Interviewer: A phenylalanine on a loop of the target lies against the first helix of our 82-residue minibinder. The target is the tRNA threonylcarbamoyladenosine biosynthesis protein TsaE from Mycoplasmatota.

Target sequence: MKFVFKKDEKLDSLVDYILSFKNLEAILLNGELGAGKTTLVSQIAKKLNITKPIVSPTFNTILIYDKLVHIDAYKLTGDLFAYEDYFEDKLVAIEWAKNIKHDFKNYLEINVYFDKDQNHVFEILNKE

Starting binder: MNLTPREYIRQSNEVAREAQEVIEALEAGEEVDEGLIARIERALREKIEQGKGFDDEQVAVNAHFARRLLERLARVAEEARQ

The predicted pose of the binder on its target:
């Protein structure tokens, strides 16, 4: 399943689709730098009424919000054992998710890239 | 002399990465130098203690990570000695 957006277009249809899952534990985001991973997390957070600015968690590795955990796994390895105490009742958004091992039961794996026209493509791999 | 929250977070993330690598090696049945294990355990304890000196939400979060990693590292290292 693919969602395609022009530059600076709001991601409302994708955000609504993601949040339609009642028991979703995580979204796993892979793709090029600047392709839209952090932008997607920011717009999800806005829909969840998180008022703090959403920034890339690259420096902090993990940022904890009400209803959201935002992880940059670029420099991570192994599993998520050390972080799991913060996951209860939250959506876990992981950028560079191929770098870690997880045992989430209900998640979306999303590849984020540009097409030839420089649109932002969000391809959900585990839903058809 | 004292760390800023930003420098604490940078250092604690580096220690956490090193701890995760050792934990993975031990869980895979690889031999790991006891001196390295002891040094990483000491570094984790230092981050836990240093975290108490800050009034910062992210520092507290990172100190909790260090505590969880120390618990796991100690458990996995003990299992590897048996």
């Amino acid at each position: 399943m693919k969602f395609v957006f022009k530059k600076d277009e709001k991601l409302d249809s994708l955000v609504d689709y993601i949040l339609s899952f009642k028991n979703l534990e995580a979204i796993l985001l892979n793709g090029e730098l600047g392709a839209g991973k952090t932008t997607l997390v920011s717009q999800i957070a806005k829909k969840l009424n998180i008022t703090k600015p959403i920034v890339s968690p690259t420096f902090n590795t993990i940022l904890i919000y009400d209803k959201l955990v935002h992880i940059d796994a670029y420099k991570l390895t192994g599993d998520l054992f050390a972080y799991e105490d913060y996951f209860e009742d939250k959506l876990v958004a992981i950028e560079w998710a191929k770098n870690i091992k997880h045992d989430f039961k209900n998640y979306l794996e999303i590849n984020v890239y540009f097409d030839k026209d420089q649109n932002h493509v969000f391809e959900i791999l585990n839903k058809e | 002399m004292n760390l800023t929250p930003r420098e604490y977070i940078r250092q604690s993330n580096e220690v956490a990465r090193e701890a995760q690598e050792v934990i993975e090696a031990l869980e895979a049945g690889e031999e790991v130098d006891e001196g390295l294990i002891a040094r990483i355990e000491r570094a984790l304890r230092e981050k836990i203690e240093q975290g108490k000196g800050f009034d910062d939400e992210q520092v507290a979060v990172n100190a909790h990570f260090a505590r969880r990693l120390l618990e796991r590292l100690a458990r996995v290292a003990e299992e590897a000695r048996q």

Designer: All structures and binding outcomes here are computational estimates, not measurements. Each step is compared with the reference, the best design so far.

Interviewer: The binder's R17, in helix 1, only grazes target K75. Is binding preserved with R17F?

Designer: Preserved and improved, the prediction says, so this becomes the reference. The ring rests against target K75 and L76, probably offering nonpolar contact without putting a positive charge beside the lysine.

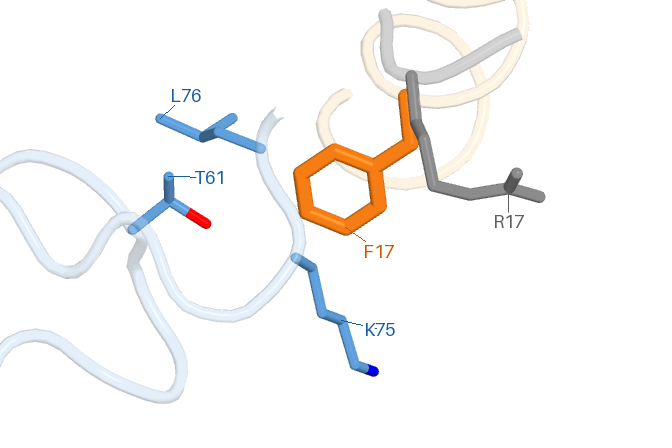
R17F, with the old side chain gray, the new one orange, and target T61, K75 and L76 blue. Dashes in these pictures mark polar contacts in a single prediction; only those that persist from model to model count as bonds in the text.

Interviewer: E57, in binder helix 3, forms a salt bridge with target K52. My budget covers only improvements. Does E57D qualify?

Designer: It doesn't; predicted binding is flat. The shorter aspartate loses the bridge, which suggests that pairing contributes little.

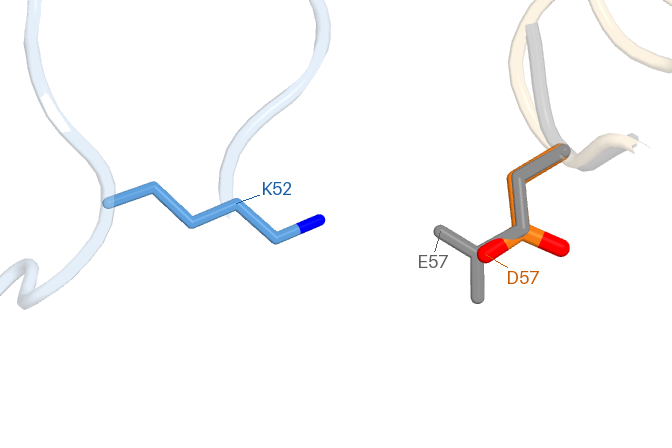
E57D beside target K52.

Interviewer: In helix 3, Q58 hydrogen-bonds to the target's I62 backbone, while R68 contacts target F81 and A82 and pairs with D85. How does Q58L/R68W alter recognition?

Designer: Modelled recognition worsens sharply, and no reliable pose emerges. Leucine cannot make that hydrogen bond and tryptophan lacks the charge, but either replacement could be responsible.

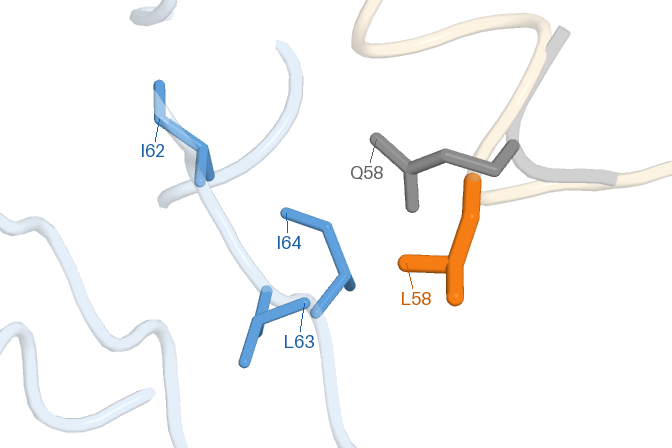
Q58L with target I62, L63 and I64.

Interviewer: Further along that helix, R72 pairs with target D79 and touches F81. Should R68K/R72P go into affinity maturation?

Designer: No; it is predicted to undermine binding. Lysine keeps the contacts of R68, while proline touches F81 but loses D79. Proline may also distort the helix.

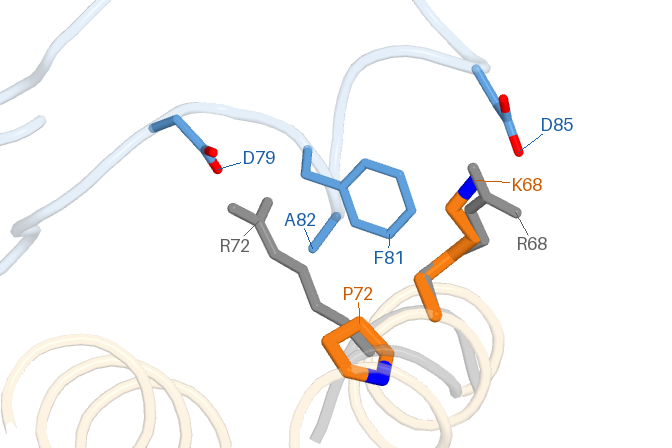
R68K/R72P with target D79, F81, A82 and D85.

Interviewer: Starting from those same arginines, tell me what R68K/R72Q does to affinity.

Designer: It raises predicted affinity and becomes the reference. K68 gives up the bridge to target D85, while Q72 hydrogen-bonds to D79 and touches F81. Binder E14 and E71 also engage target K75 and F81, respectively. Only position 72 differs from the previous variant, so glutamine appears to suit this helix better than proline.

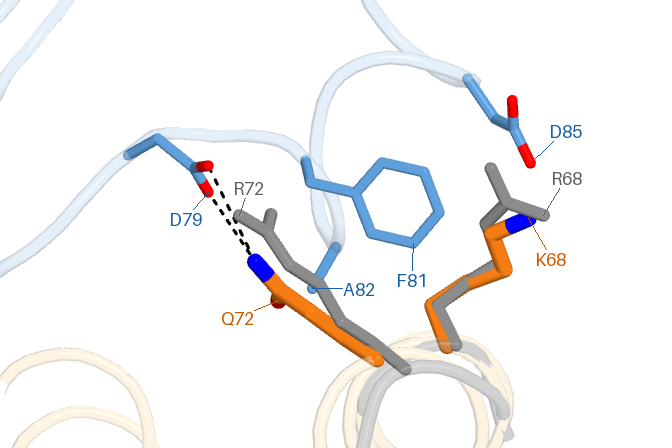
R68K/R72Q with target D79, F81, A82 and D85.

Interviewer: Binder E21, in helix 1, brushes target T77, and V32, in a binder loop, makes no lasting contact. Is E21R/V32I tighter or looser?

Designer: Neither; computed affinity about matches the reference, which stays. Both new residues remain marginal to the interface, probably explaining the tie.

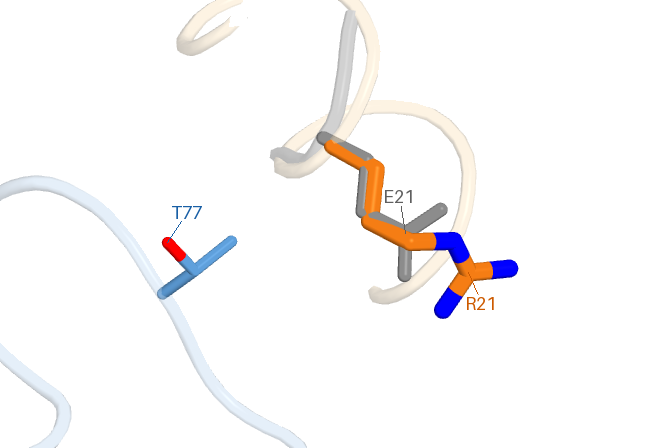
E21R near target T77.

Interviewer: Binder E14 pairs with target K75, and binder E71 leans on F81. Does binding survive E14D/E71R?

Designer: It's reduced in the prediction. Neither new residue holds a steady contact, although binder K68 gains a bridge to target D85. Aspartate may be too short to reach K75, but the two effects can't be separated.

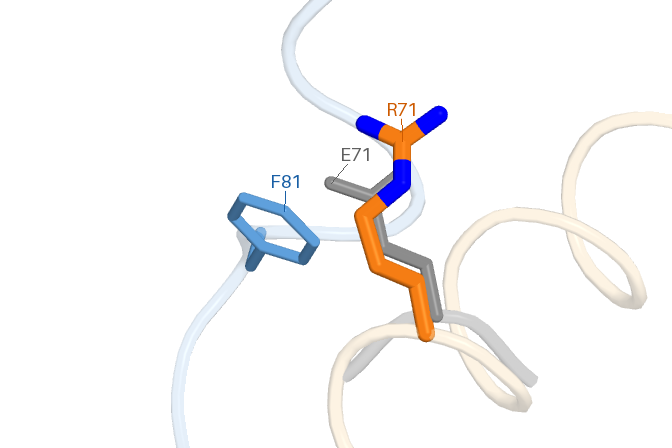
E71R near target F81.

Interviewer: Binder F17 lies against target K75 and L76, and E21 skims T77. Does F17L/E21D earn a place in my budget?

Designer: It doesn't; expected binding falls steeply. Losing the ring may matter, but without a dependable pose, contacts can't explain the drop.

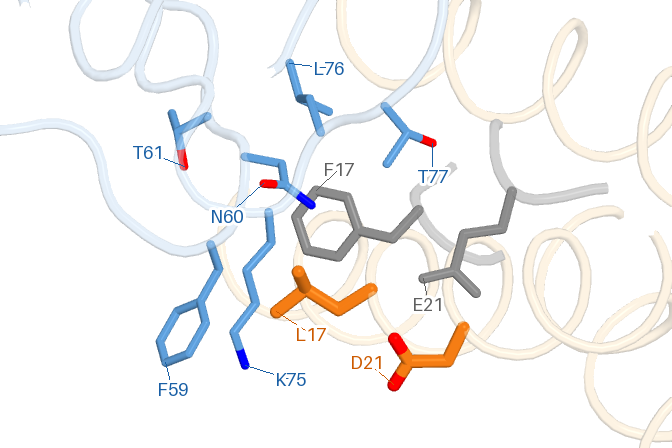
F17L/E21D with target residues including K75, L76 and T77.

Interviewer: F65, in binder helix 3, sits among target I62, Y83 and Y86, and K68 against F81 and A82. What does F65L/K68R do to recognition?

Designer: Predicted recognition is essentially unchanged, so the reference stands. Leucine contacts target A82 and Y83, and arginine restores the D85 bridge. Binder I9, N13 and Q58 gain contacts along the target's F59 loop, so gains and losses may cancel.

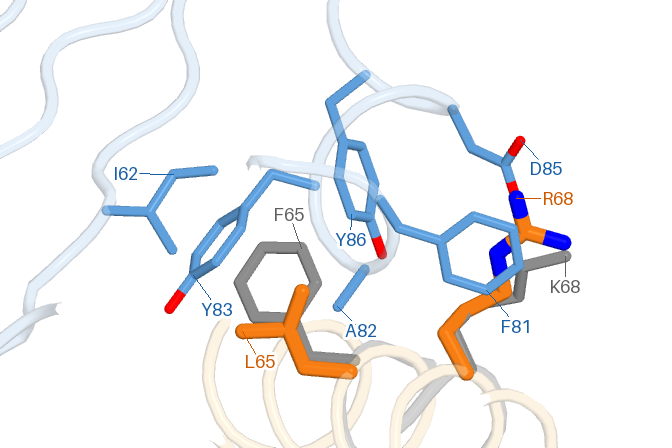
F65L/K68R with target I62, F81, A82, Y83, D85 and Y86.

Interviewer: With F65 in that same cluster and E21 barely reaching target T77, should E21R/F65V go into maturation?

Designer: Yes; it is predicted to boost binding greatly, and becomes the reference. Valine touches target Y83, R21 stays peripheral, and the extra F59 loop contacts appear again. E21R did little alongside V32I, so I suspect the compact valine helps the helices settle, though it isn't tested alone.

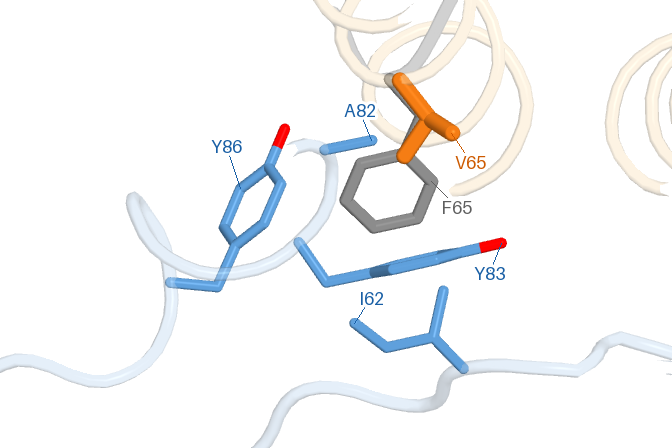
F65V with target I62, A82, Y83 and Y86.

Interviewer: Binder F17 covers target K75 and L76, while Q72 bonds to D79 and touches F81. What happens to affinity with F17H/Q72F?

Designer: Computed affinity drops a long way. Histidine keeps only K75, phenylalanine keeps only F81, and binder E14 loses its salt bridge. Removing a polar partner from D79 may hurt, but either replacement could contribute.

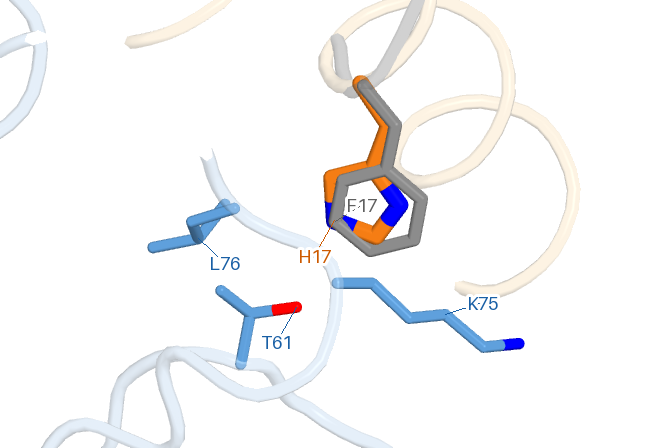
F17H with target T61, K75 and L76.

Interviewer: Binder K68 and Q72 both touch target F81, and also meet A82 and D79, respectively. Is K68Q/Q72T tighter or looser?

Designer: Much looser, as modelled. Q68 touches only A82, T72 hardly reaches F81, and binder E71 loses it too. The shorter side chains probably leave that ring poorly covered.

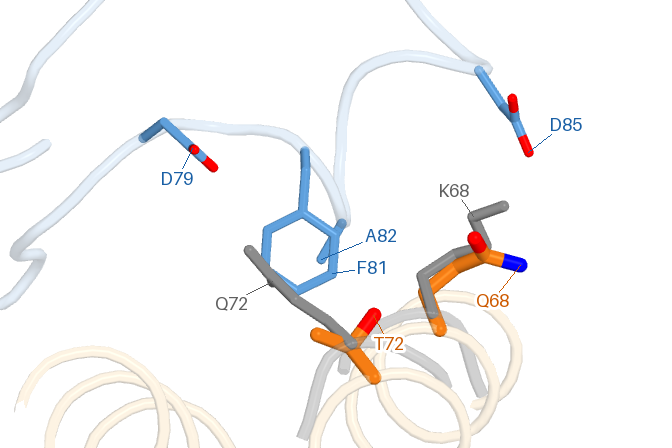
K68Q/Q72T with target D79, F81, A82 and D85.

Interviewer: E24, in binder helix 1, now bonds to target T77 and pairs with K101, while F17 rests on K75 and L76. Is binding preserved with F17R/E24D?

Designer: Yes, essentially preserved in the prediction, and the reference stays. D24 keeps T77, and R17 lies against K75 despite their like charges, though the bridges to K75 and K101 go. Phenylalanine's earlier advantage apparently depends on its surroundings.

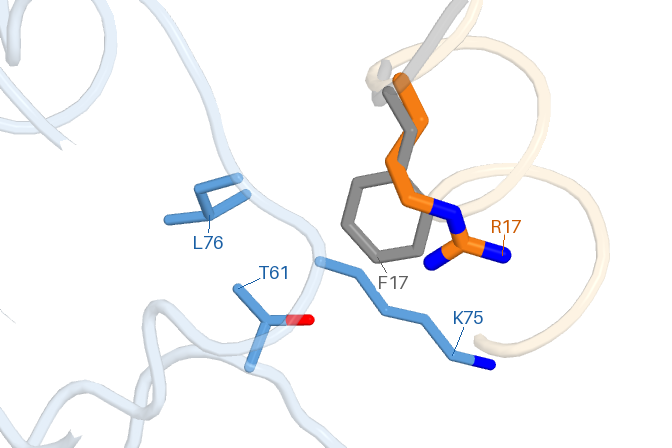
F17R with target T61, K75 and L76.

Interviewer: H64, in binder helix 3, hydrogen-bonds to target D85 and touches Y86, and K68 meets F81 and A82. Does H64M/K68F qualify as an improvement?

Designer: It doesn't; predicted binding plunges, with no trustworthy pose. Both replacements remove polar groups near the acidic D85, a plausible cause.

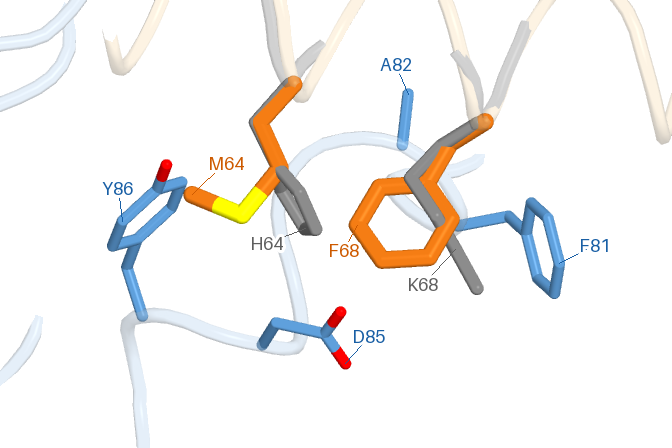
H64M/K68F laid onto the earlier design's pose, with target F81, A82, D85 and Y86.

Interviewer: How does K68Y alone, replacing that lysine against target F81 and A82, alter recognition?

Designer: Modelled recognition worsens greatly. Tyrosine touches the same residues, but binder E71 loses F81 and E57 loses its salt bridge. A bulky, neutral ring probably fits here less well than a flexible, positive chain.

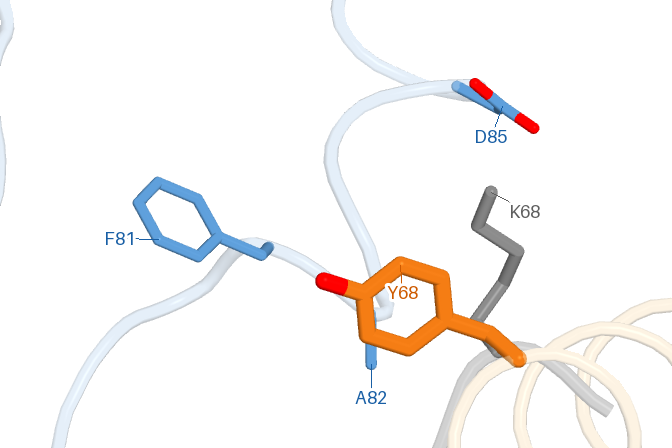
K68Y with target F81, A82 and D85.

Interviewer: I9, in binder helix 1, rests on target F59. Is I9F one for maturation?

Designer: No; it is expected to weaken binding. The ring still meets F59, but binder R10 loses that contact, N13 its bond to the target's N60 backbone, and E14 its bridge. Extra bulk may displace these neighbours.

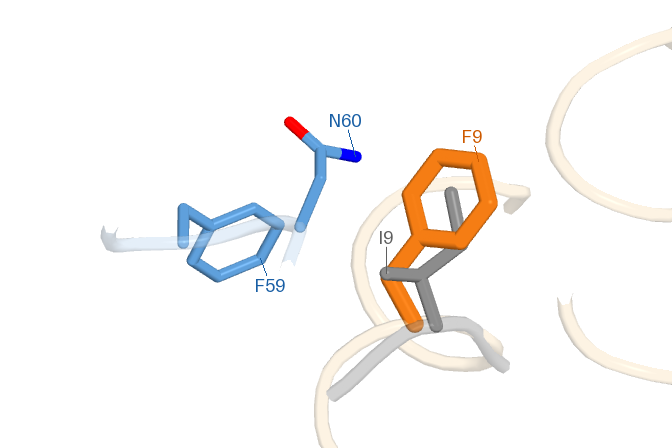
I9F with target F59 and N60.

Interviewer: Binder F17 contacts target K75 and L76, and V65 contacts Y83. Tell me what F17I/V65M does to affinity.

Designer: It lowers predicted affinity severely. Isoleucine keeps only K75, methionine still meets Y83, and binder E14 and E57 lose their bridges. The missing ring, the longer chain at 65, or both could be responsible.

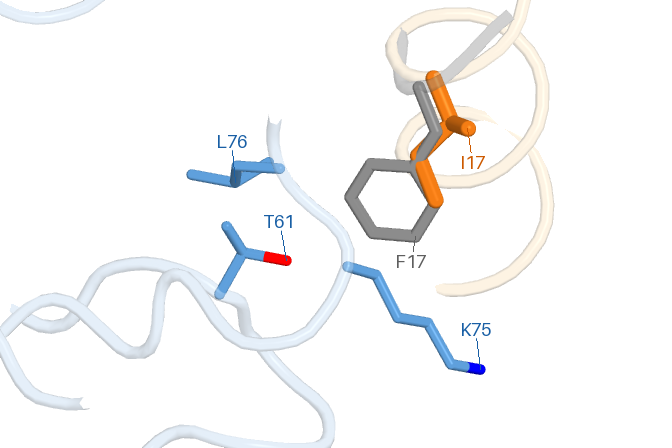
F17I with target T61, K75 and L76.

Interviewer: Take F17 again, with binder E24, which holds target T77 and K101. Is F17W/E24D tighter or looser?

Designer: Neither; modelled affinity is about level. Tryptophan lies on K75, while aspartate loses K101 but bonds to T77 and the target's G78 backbone, perhaps compensating.

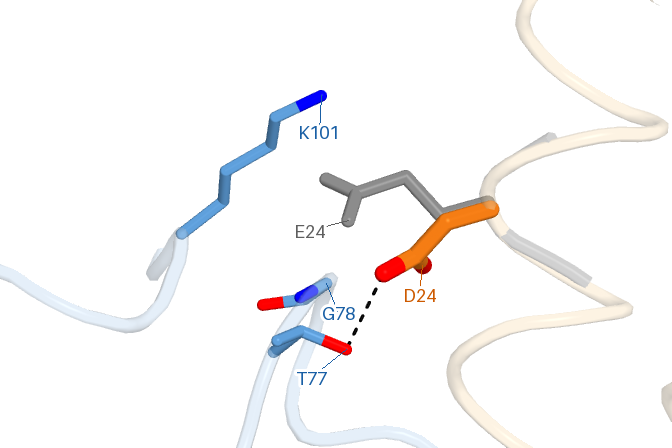
E24D with target T77, G78 and K101.

Interviewer: And is binding preserved when E24D alone replaces that partner of T77 and K101?

Designer: Yes, essentially preserved, by prediction. Aspartate again trades K101 for the G78 backbone. That suggests the arginine and tryptophan paired with it at position 17 are roughly neutral too.

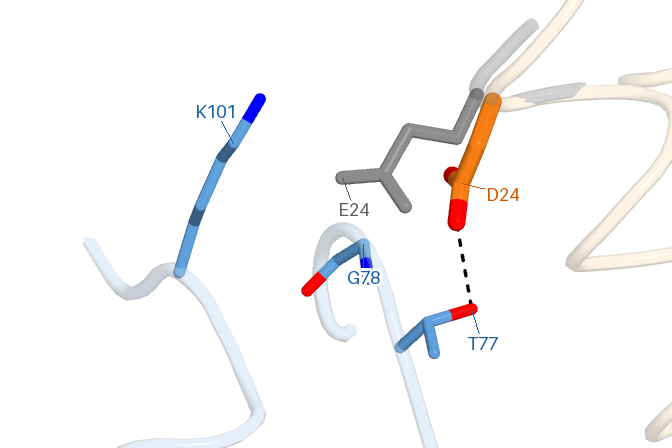
E24D alone, with target T77, G78 and K101.

Interviewer: Which design ranks highest overall?

Designer: The one carrying R17F/E21R/F65V/R68K/R72Q. Its interface is confidently modelled, and it is predicted to bind far better than the start.

Final binder: MNLTPREYIRQSNEVAFEAQRVIEALEAGEEVDEGLIARIERALREKIEQGKGFDDEQVAVNAHVARKLLEQLARVAEEARQ

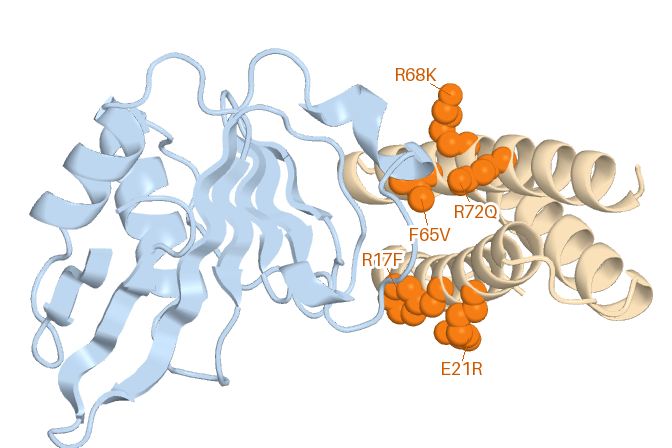
The final complex, with the target pale blue, the binder pale orange, and side chains that differ from the start as orange spheres.

Interviewer: What does this target want from a binder?

Designer: On binder helix 1, the predictions favor R6, I9 and R10 around target F59, with N13 hydrogen-bonding to that loop and E14 reaching K75. Phenylalanine suits position 17, although arginine and tryptophan appear tolerated in the final setting.

On helix 3, the favored design keeps Q58 bonded to the target's I62 backbone, V61 against Y86, and H64 bonded to D85. It has a small nonpolar valine at 65 against target Y83, a flexible, positive side chain at 68 across F81, and a glutamine at 72 bonding to D79. The salt bridges from binder positions 24 and 57 seem dispensable.

The predictions argue against aromatic bulk at 9 or 68. Less certainly, since the evidence comes from paired replacements, they also disfavor proline at 72, leucine, isoleucine or histidine at 17, and nonpolar substitutes for the hydrogen-bonding residues at 58, 64 and 72.